The binder covers a largely helical, hydrophobic surface on a DUF2507 domain-containing protein from Alkalibacterium. Leucines and isoleucines make up much of this surface, with a few aromatic, polar and charged side chains among them. The binder is a 63-residue minibinder that lays two helices against it.

Target sequence: MTDESNQDVLFDGLALIRDTLLPNLLKEDQSAILYWAGKELARDFAFSDFQELAQAVKRLSFGTIELKEHKKTAYRIHLTGAAIESRLKRNQKADFSLEAGFLAEAIQQLSGYYSEGSWQTSTSQQHVDIRIESDPKEKITEQTY

Starting binder sequence: GEEEKKKAFKMIMDIALDLYEKAIEIAEKNDDDDDDDDKKAEILGLAYLPFLIVDSIYKYLFS

This is the structural model for those sequences.
Amino acid sequence: MTDESNQDVLFDGLALIRDTLLPNLLKEDQSAILYWAGKELARDFAFSDFQELAQAVKRLSFGTIELKEHKKTAYRIHLTGAAIESRLKRNQKADFSLEAGFLAEAIQQLSGYYSEGSWQTSTSQQHVDIRIESDPKEKITEQTY
Amino acid sequence: GEEEKKKAFKMIMDIALDLYEKAIEIAEKNDDDDDDDDKKAEILGLAYLPFLIVDSIYKYLFS
């Protein structure tokens, strides 16, 4: 069996579960539930920097992340990968709230401030744009000083 | 109802575990060169992710 054929089997199963079975079961609540579940998954990890976060995202097979821009309290992240492209090719309405929630929680750990995330697909359908915004008025840990 | 949703999630978990079993078979068939461990881990991680997602949602809804 070739590498391409093996990936097709795995991507078919991933898409069946994430893009057909779960949406049909969760319906209008899907995005909110996925966002929360992503945050919960991230809480099982501790990240020291963005590189460790990127490694964890890859090891969990969410894909590859790249920090495109970080201005004070705003992070712009590109999420890419063969699984992401496969899902978008199969279903242009594929939901990435899970990844947004995971990254929001991870950035909250890294920044120390309450953080929220959102996502949108690129016009090329080749990556997901994830934006994380931290609230500088809501410190998660007790501030020194 | 809620019992039907619990059953549906457990059925999806079983489907996800079947995918993982297929991934084990795929990884074992491709185990023939120096990069085998990294590639095996990638295949298994990709197949495990759907189970991890469904399990997390189940715990949120029913715990």

All structures and binding effects here are computed rather than measured, so they may be mistaken. Each variant is built from and compared with the incumbent, the best design so far. Residues belong to the binder unless identified as the target's.

## Variant 1

Problem: Which direction does predicted binding move with I57->W?

Solution: Sharply downward. In the starting design, I57 on helix 2 nestles against target L22, I33 and L34. With tryptophan, the binder cannot be placed reliably on the target. The large, rigid ring is probably too much for this hydrophobic space.

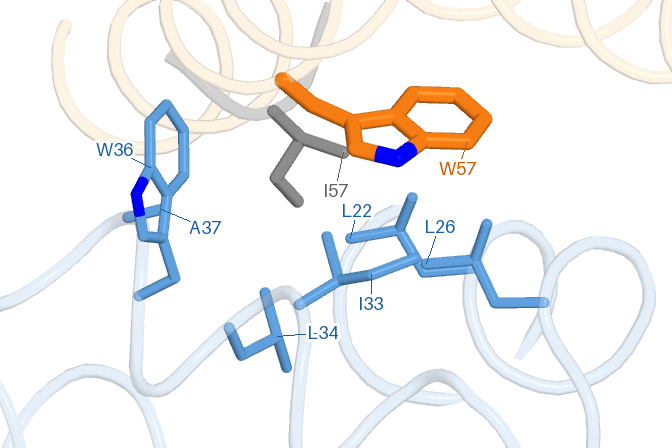
I57->W near target L22, I33 and L34, with the old side chain in gray, the new one in orange and target residues in blue. Only one of the repeated predictions is pictured each time, with dashes for its possible hydrogen bonds; the text counts only contacts that most of the models share.

## Variant 2

Problem: Does I57->E/Y60->L strengthen the binder's modelled hold on the target?

Solution: No, predicted binding gets much weaker. No dependable bound arrangement emerges. Glutamate would bring a charge into the hydrophobic surroundings of position 57, while leucine removes the aromatic ring that Y60, a turn further along, rests against target I33 and W36. Either edit, or both, could be responsible.

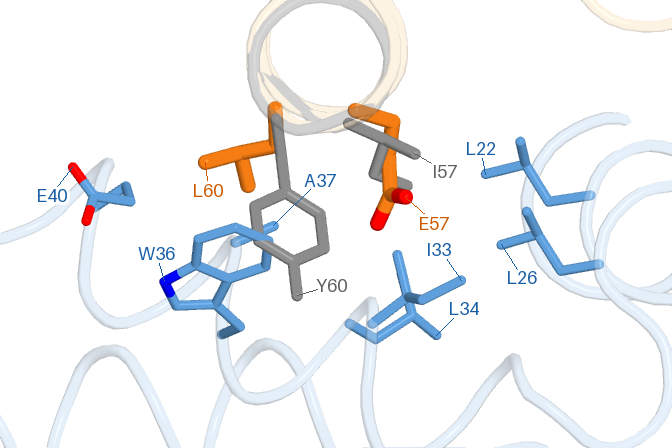
I57->E/Y60->L among target L22, I33, L34 and W36.

## Variant 3

Problem: What does I12->R/L52->M do to predicted affinity?

Solution: It reduces it greatly. I12 on helix 1 lies against target I17 and L21, and L52 on helix 2 meets target L41. After the edits, the binder's position is uncertain. Burying arginine's charge among hydrocarbon side chains is a plausible cost, though its effect cannot be separated from methionine's.

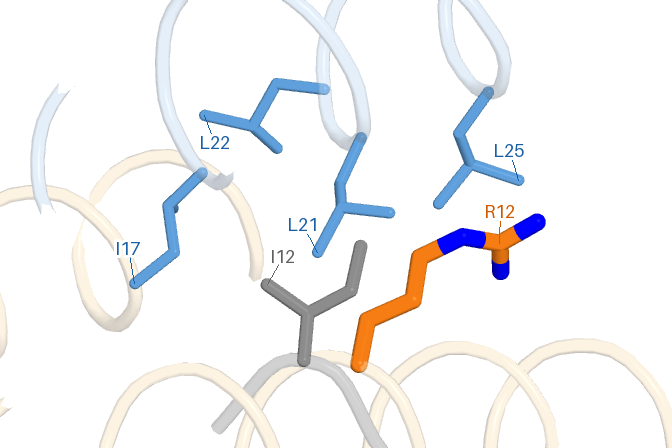
I12->R near target I17, L21, L22 and L25, with the variant laid onto the earlier design's pose.

## Variant 4

Problem: Which way does computed binding move with L19->Q?

Solution: It stays about flat. L19 on helix 1 contacts target L10 and G13. Glutamine gives up the first contact but keeps the second, adding a hydrogen bond to that glycine's backbone. The polar gain may offset the lost packing, and the incumbent keeps its leucine.

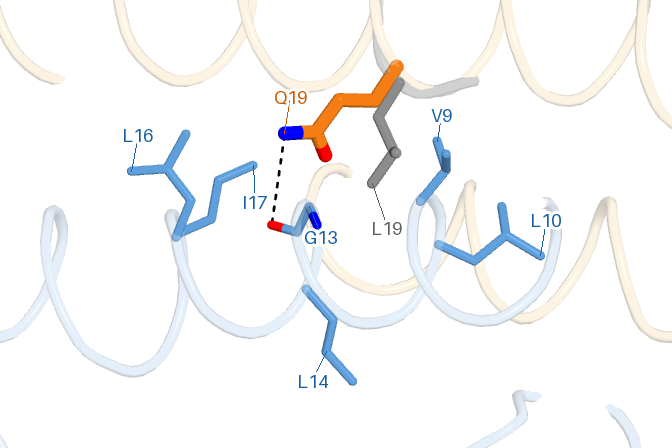
L19->Q beside target L10, G13 and L14.

## Variant 5

Problem: Is I15->L expected to tighten the binder's grip?

Solution: No, predicted binding weakens. I15 on helix 1 sits against target I17, whereas leucine only grazes target I17 and L21. The two side chains are equal in size, so the difference probably lies in their branching, which puts leucine's bulk further from the backbone.

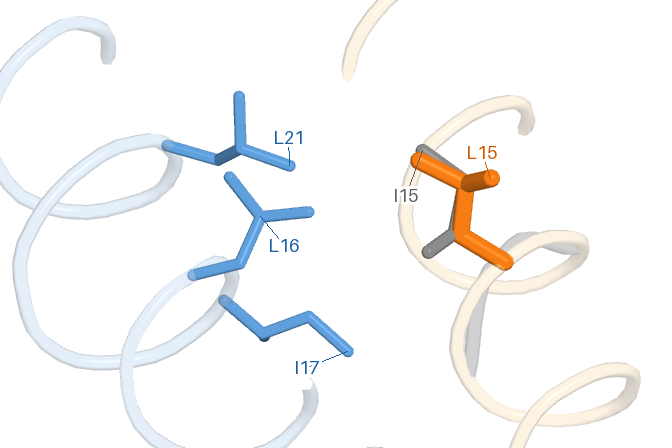
I15->L beside target L16, I17 and L21.

## Variant 6

Problem: What happens to modelled affinity with P50->A?

Solution: It drops steeply. P50 on helix 2 fits against target L14 and I17. Alanine scarcely reaches either, and binder V54 loses its contact with target L22. Although alanine usually suits a helix better, proline's ring, or the local helix shape it imposes, seems to match this surface.

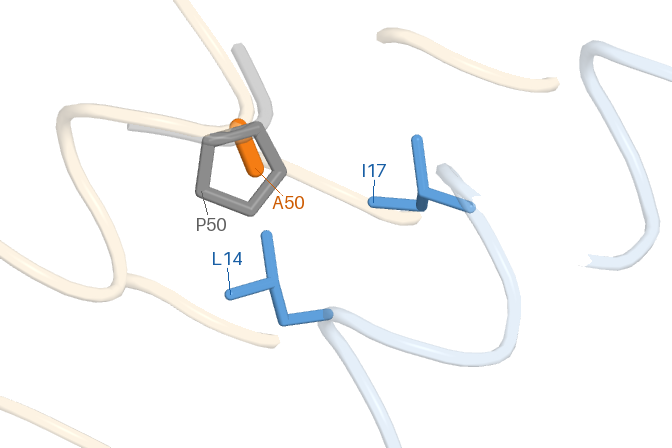
P50->A opposite target L14 and I17.

## Variant 7

Problem: In which direction does K5->Y/S56->Q shift predicted binding?

Solution: Upward. K5 on helix 1 only brushes target L25, and S56 on helix 2 hardly reaches target A37 and L41. Tyrosine and glutamine pack against those same partners, plausibly through a broad ring and a longer reach, respectively.

Elsewhere, binder L19 and L46 gain contact with target L14, while binder F9, L52 and V54 loosen from target L26, L41 and L22, respectively. Neither edit can be credited alone, and both carry forward in the new incumbent.

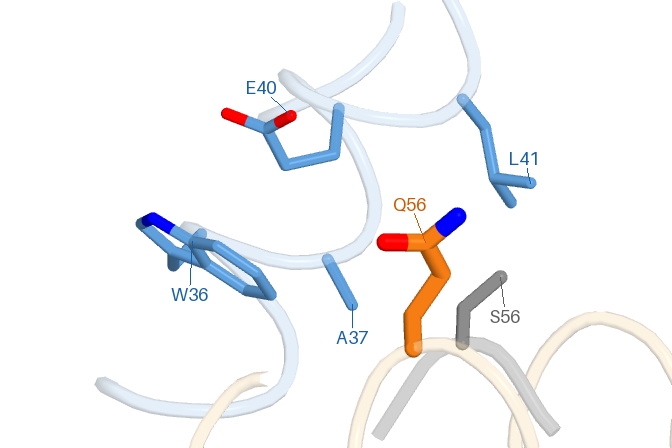
S56->Q near target W36, A37, E40 and L41.

## Variant 8

Problem: Does N30->T/L49->A strengthen the computed interaction?

Solution: No, it weakens it. N30, in a loop, has only a glancing contact with target D3, and threonine finds no consistent partner. L49 on helix 2 rests on target F62, while alanine merely skims target L60 and F62. Lost hydrophobic packing is a reasonable explanation, but the loop edit may also contribute.

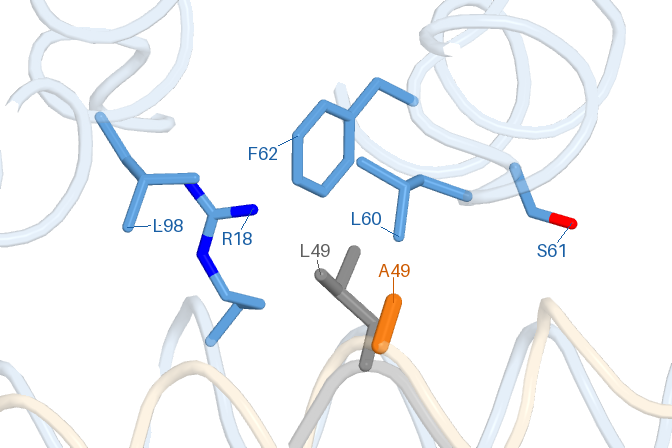
L49->A near target L60, S61 and F62.

## Variant 9

Problem: What does L52->F do to expected affinity?

Solution: It reduces it substantially. In the incumbent, L52 lightly touches target L41 and L60. Phenylalanine packs against target L41, but binder Q56 loses target A37, and binder L19 and L46 lose target L14. The ring may make its own contact at the expense of the wider fit.

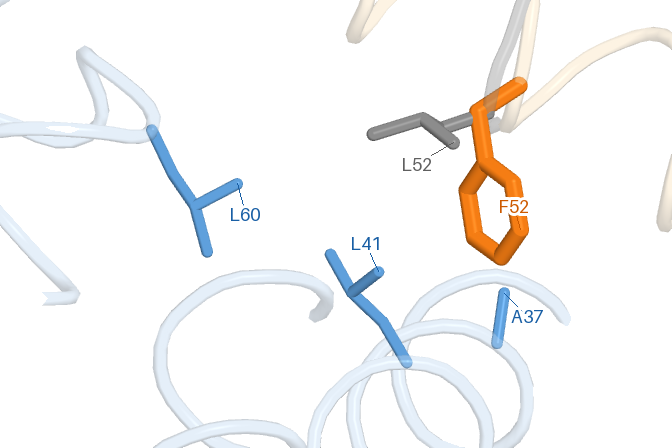
L52->F beside target A37, L41 and L60.

## Variant 10

Problem: Where does predicted binding go with A47->L?

Solution: Far downward. A47 on helix 2 is just within reach of target L10, and with leucine there the complex has no convincing arrangement. A light contact need not mean spare room: a larger side chain may crowd the target or the binder's other helix.

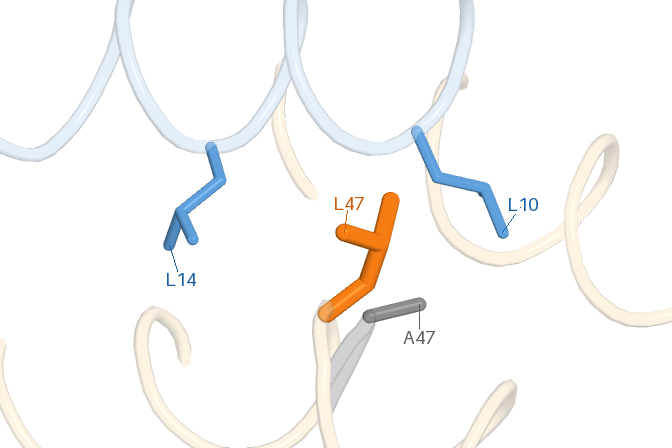
A47->L near target L10 and L14.

## Variant 11

Problem: Does L52->M alone improve the binder's modelled hold?

Solution: No, predicted binding gets weaker. Methionine packs against target L41 and L60, which leucine only brushes, and contacts appear elsewhere with target L22, L26 and E40. Yet binder L19 and L46 again lose target L14. As with phenylalanine, extra reach here may alter how the helices sit.

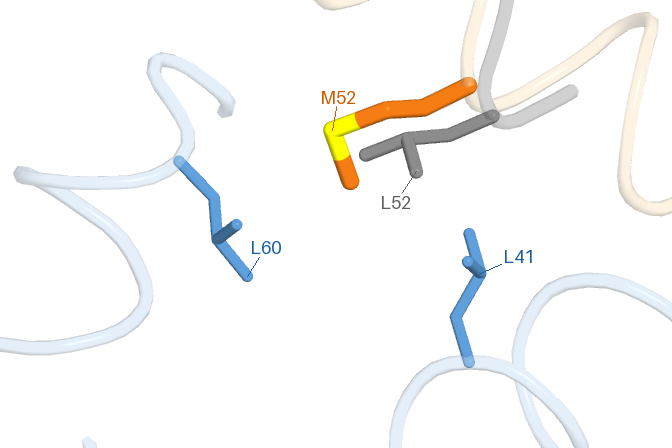
L52->M beside target L41 and L60.

## Variant 12

Problem: How does I15->A affect predicted affinity?

Solution: It raises it. The incumbent's I15 contacts target L16 and I17, and alanine keeps only the latter. Binder I12 gains target L25, while binder I57 loses target L22, and binder L19 and L46 lose target L14.

The contacts alone do not explain the gain, although a small, helix-favoring residue may let helix 1 settle more comfortably. This variant becomes the incumbent, carrying Y5, A15 and Q56.

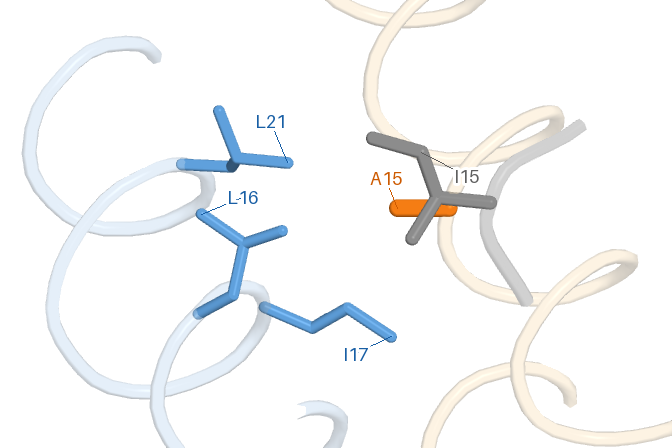
I15->A opposite target L16, I17 and L21.

## Variant 13

Problem: Which direction does computed binding move when L19->Q is made in this incumbent?

Solution: Downward. Like leucine, glutamine contacts target L10 and G13, and this time it hydrogen-bonds to the backbone of target L10. Packing grows elsewhere around target L10 and F11, but binder G45 loses a backbone hydrogen bond to target S61. Partly burying an amide may cost more than it returns here, even though the same edit is roughly neutral in the starting design.

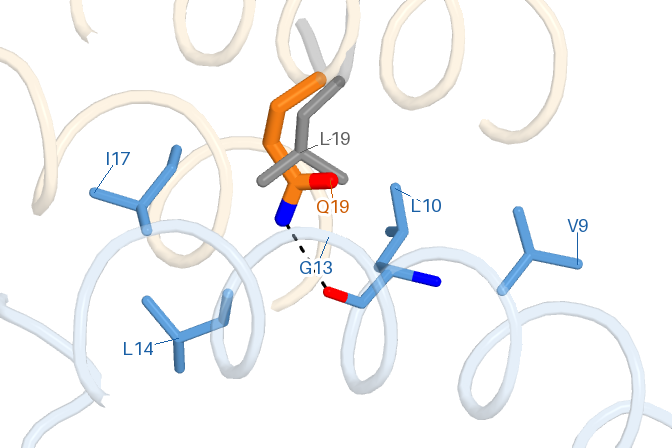
L19->Q near target V9, L10 and G13.

## Variant 14

Problem: Is L19->Q/Y60->K predicted to strengthen binding?

Solution: No, it is predicted to weaken it greatly. Q19 makes the same contacts as in variant 13, and K60 keeps tyrosine's partners, target I33 and W36. A backbone hydrogen bond to target S61 passes from binder G45 to binder E42. The drop exceeds that of L19->Q alone, suggesting that lysine adds a cost in this combination, though the contacts do not show why.

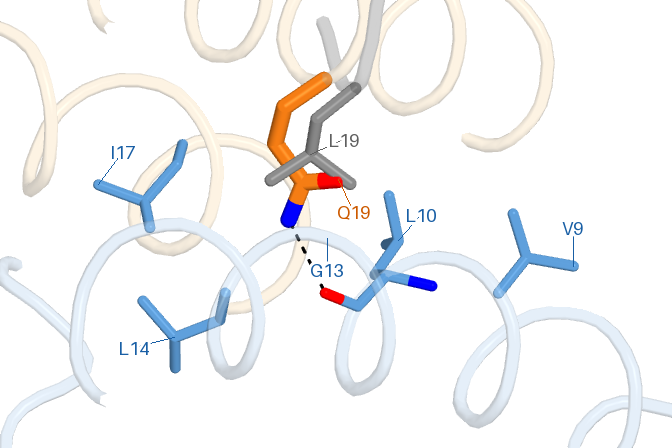
L19->Q among target L10, G13, L14 and I17.

## Variant 15

Problem: What does L52->F do to modelled affinity now that A15 is present?

Solution: It again reduces it sharply. Phenylalanine replaces leucine's light touch on target L41 and L60 with firmer packing on the former. Meanwhile, binder P50 loses target L14, and binder G45 loses its hydrogen bond to target S61. In both backgrounds, bulk at position 52 appears to unsettle contacts elsewhere.

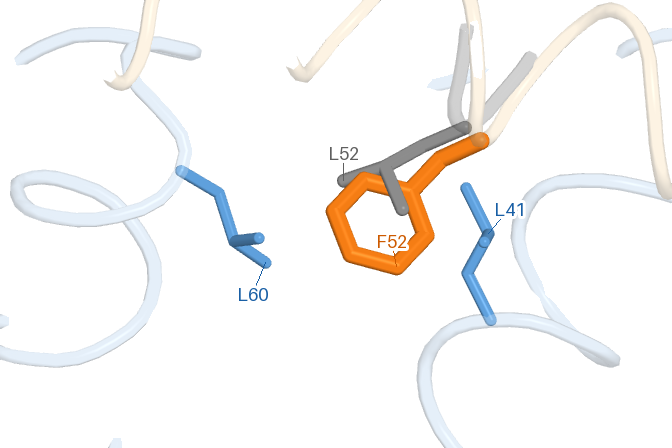
L52->F opposite target L41 and L60.

## Variant 16

Problem: Which way does I12->L/K22->V move expected binding?

Solution: Steeply downward. I12 spans target L21, L22 and L25, but leucine retains only target L22. Further along helix 1, K22 lies against target V9, whereas the shorter valine hardly reaches target V9 and L10. Both edits thin the packing, so either or both could account for the decline.

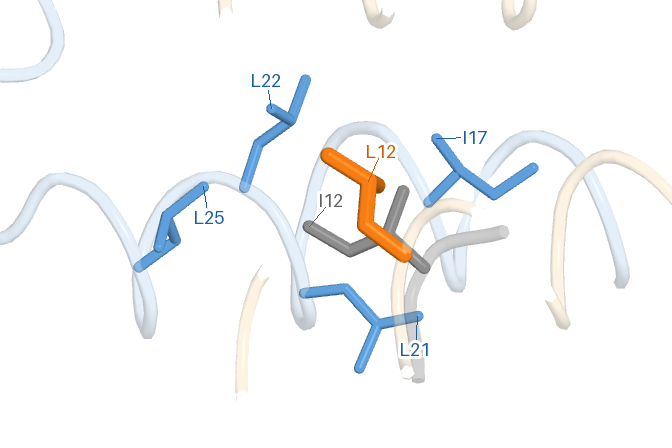
I12->L near target L21, L22 and L25.

## Variant 17

Problem: Does A27->I/Y60->K give the binder a stronger predicted hold?

Solution: No, predicted binding stays roughly where it was, and the incumbent stands. Position 27 on helix 1 makes no lasting target contact with either side chain. K60 keeps target W36 but loses target I33. Binder L46 gains target L10 and F11, while binder G45 loses its bond to target S61.

Lysine's long hydrocarbon stem may partly stand in for tyrosine. Set beside variant 14, this suggests that its effect depends on the accompanying edit.

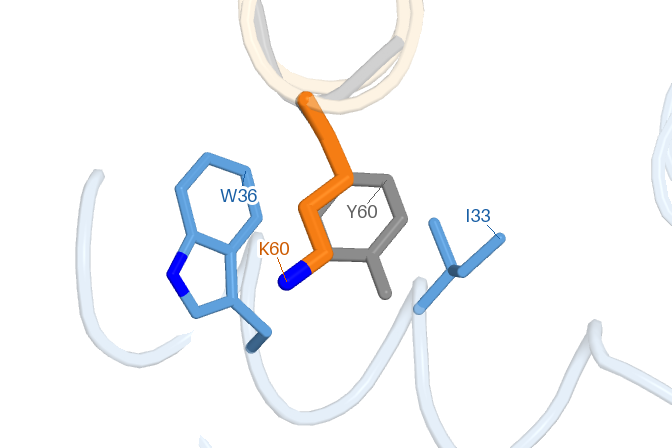
Y60->K beside target I33 and W36.

## Variant 18

Problem: What does L46->K do to computed affinity?

Solution: It reduces it greatly. L46 on helix 2 lies against target S61 and forms a backbone hydrogen bond with it. With lysine, no trustworthy placement is found. Lysine has the same backbone groups, so the likelier difficulty is its charge near hydrophobic target F11 and L14.

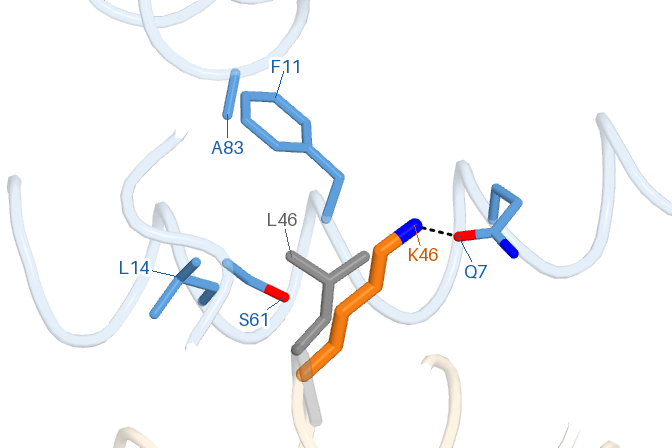
L46->K near target F11, L14 and S61.

## The resulting design

The best design overall is variant 12, which carries K5->Y/I15->A/S56->Q. It is predicted to bind better than the starting design, and its interface is modelled with confidence.

Final binder sequence: GEEEYKKAFKMIMDAALDLYEKAIEIAEKNDDDDDDDDKKAEILGLAYLPFLIVDQIYKYLFS

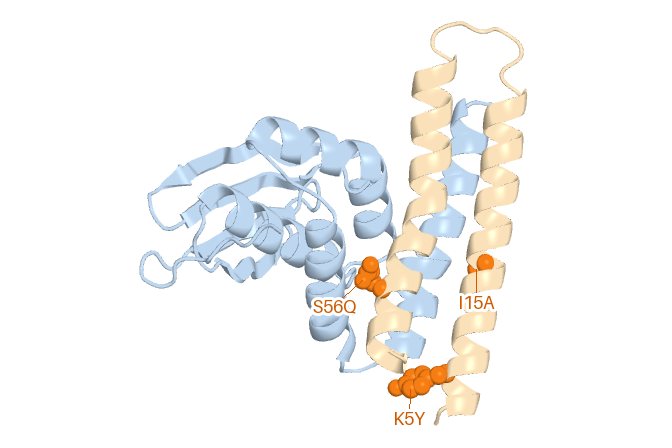
The whole final complex, with the target in pale blue, the binder in pale orange and the side chains changed by K5->Y/I15->A/S56->Q as orange spheres.

The predictions favor a closely fitted hydrophobic face across both helices. On helix 1, Y5, A8, F9 and I12 gather around target L25, with I12 also reaching target L21 and L22. Position 15 does best with alanine, ahead of isoleucine and then leucine. At position 19, facing target L10 and G13, leucine matches or beats glutamine despite the amide's hydrogen bond.

On helix 2, the predictions favor leucine at 46, where G45 and L46 form backbone hydrogen bonds with target S61, a small residue at 47, and proline at 50 against target L14 and I17. L49 covers target F62, the unedited I53 meets target R18 and L98, and I57 rests against target L26. Q56 reaches target A37 and L41, though its benefit is seen only together with Y5. Y60 covers target I33 and W36, and is a safer choice than lysine.

The changes to avoid, by these predictions, are larger or longer side chains at 47, 52 and 57, lysine at 46 and alanine at 50. Paired edits also caution against charge at 12 or 57 and against trimming L49 or K22. On this target, predicted binding follows how well the two helices fit as a whole more closely than how much any one side chain touches.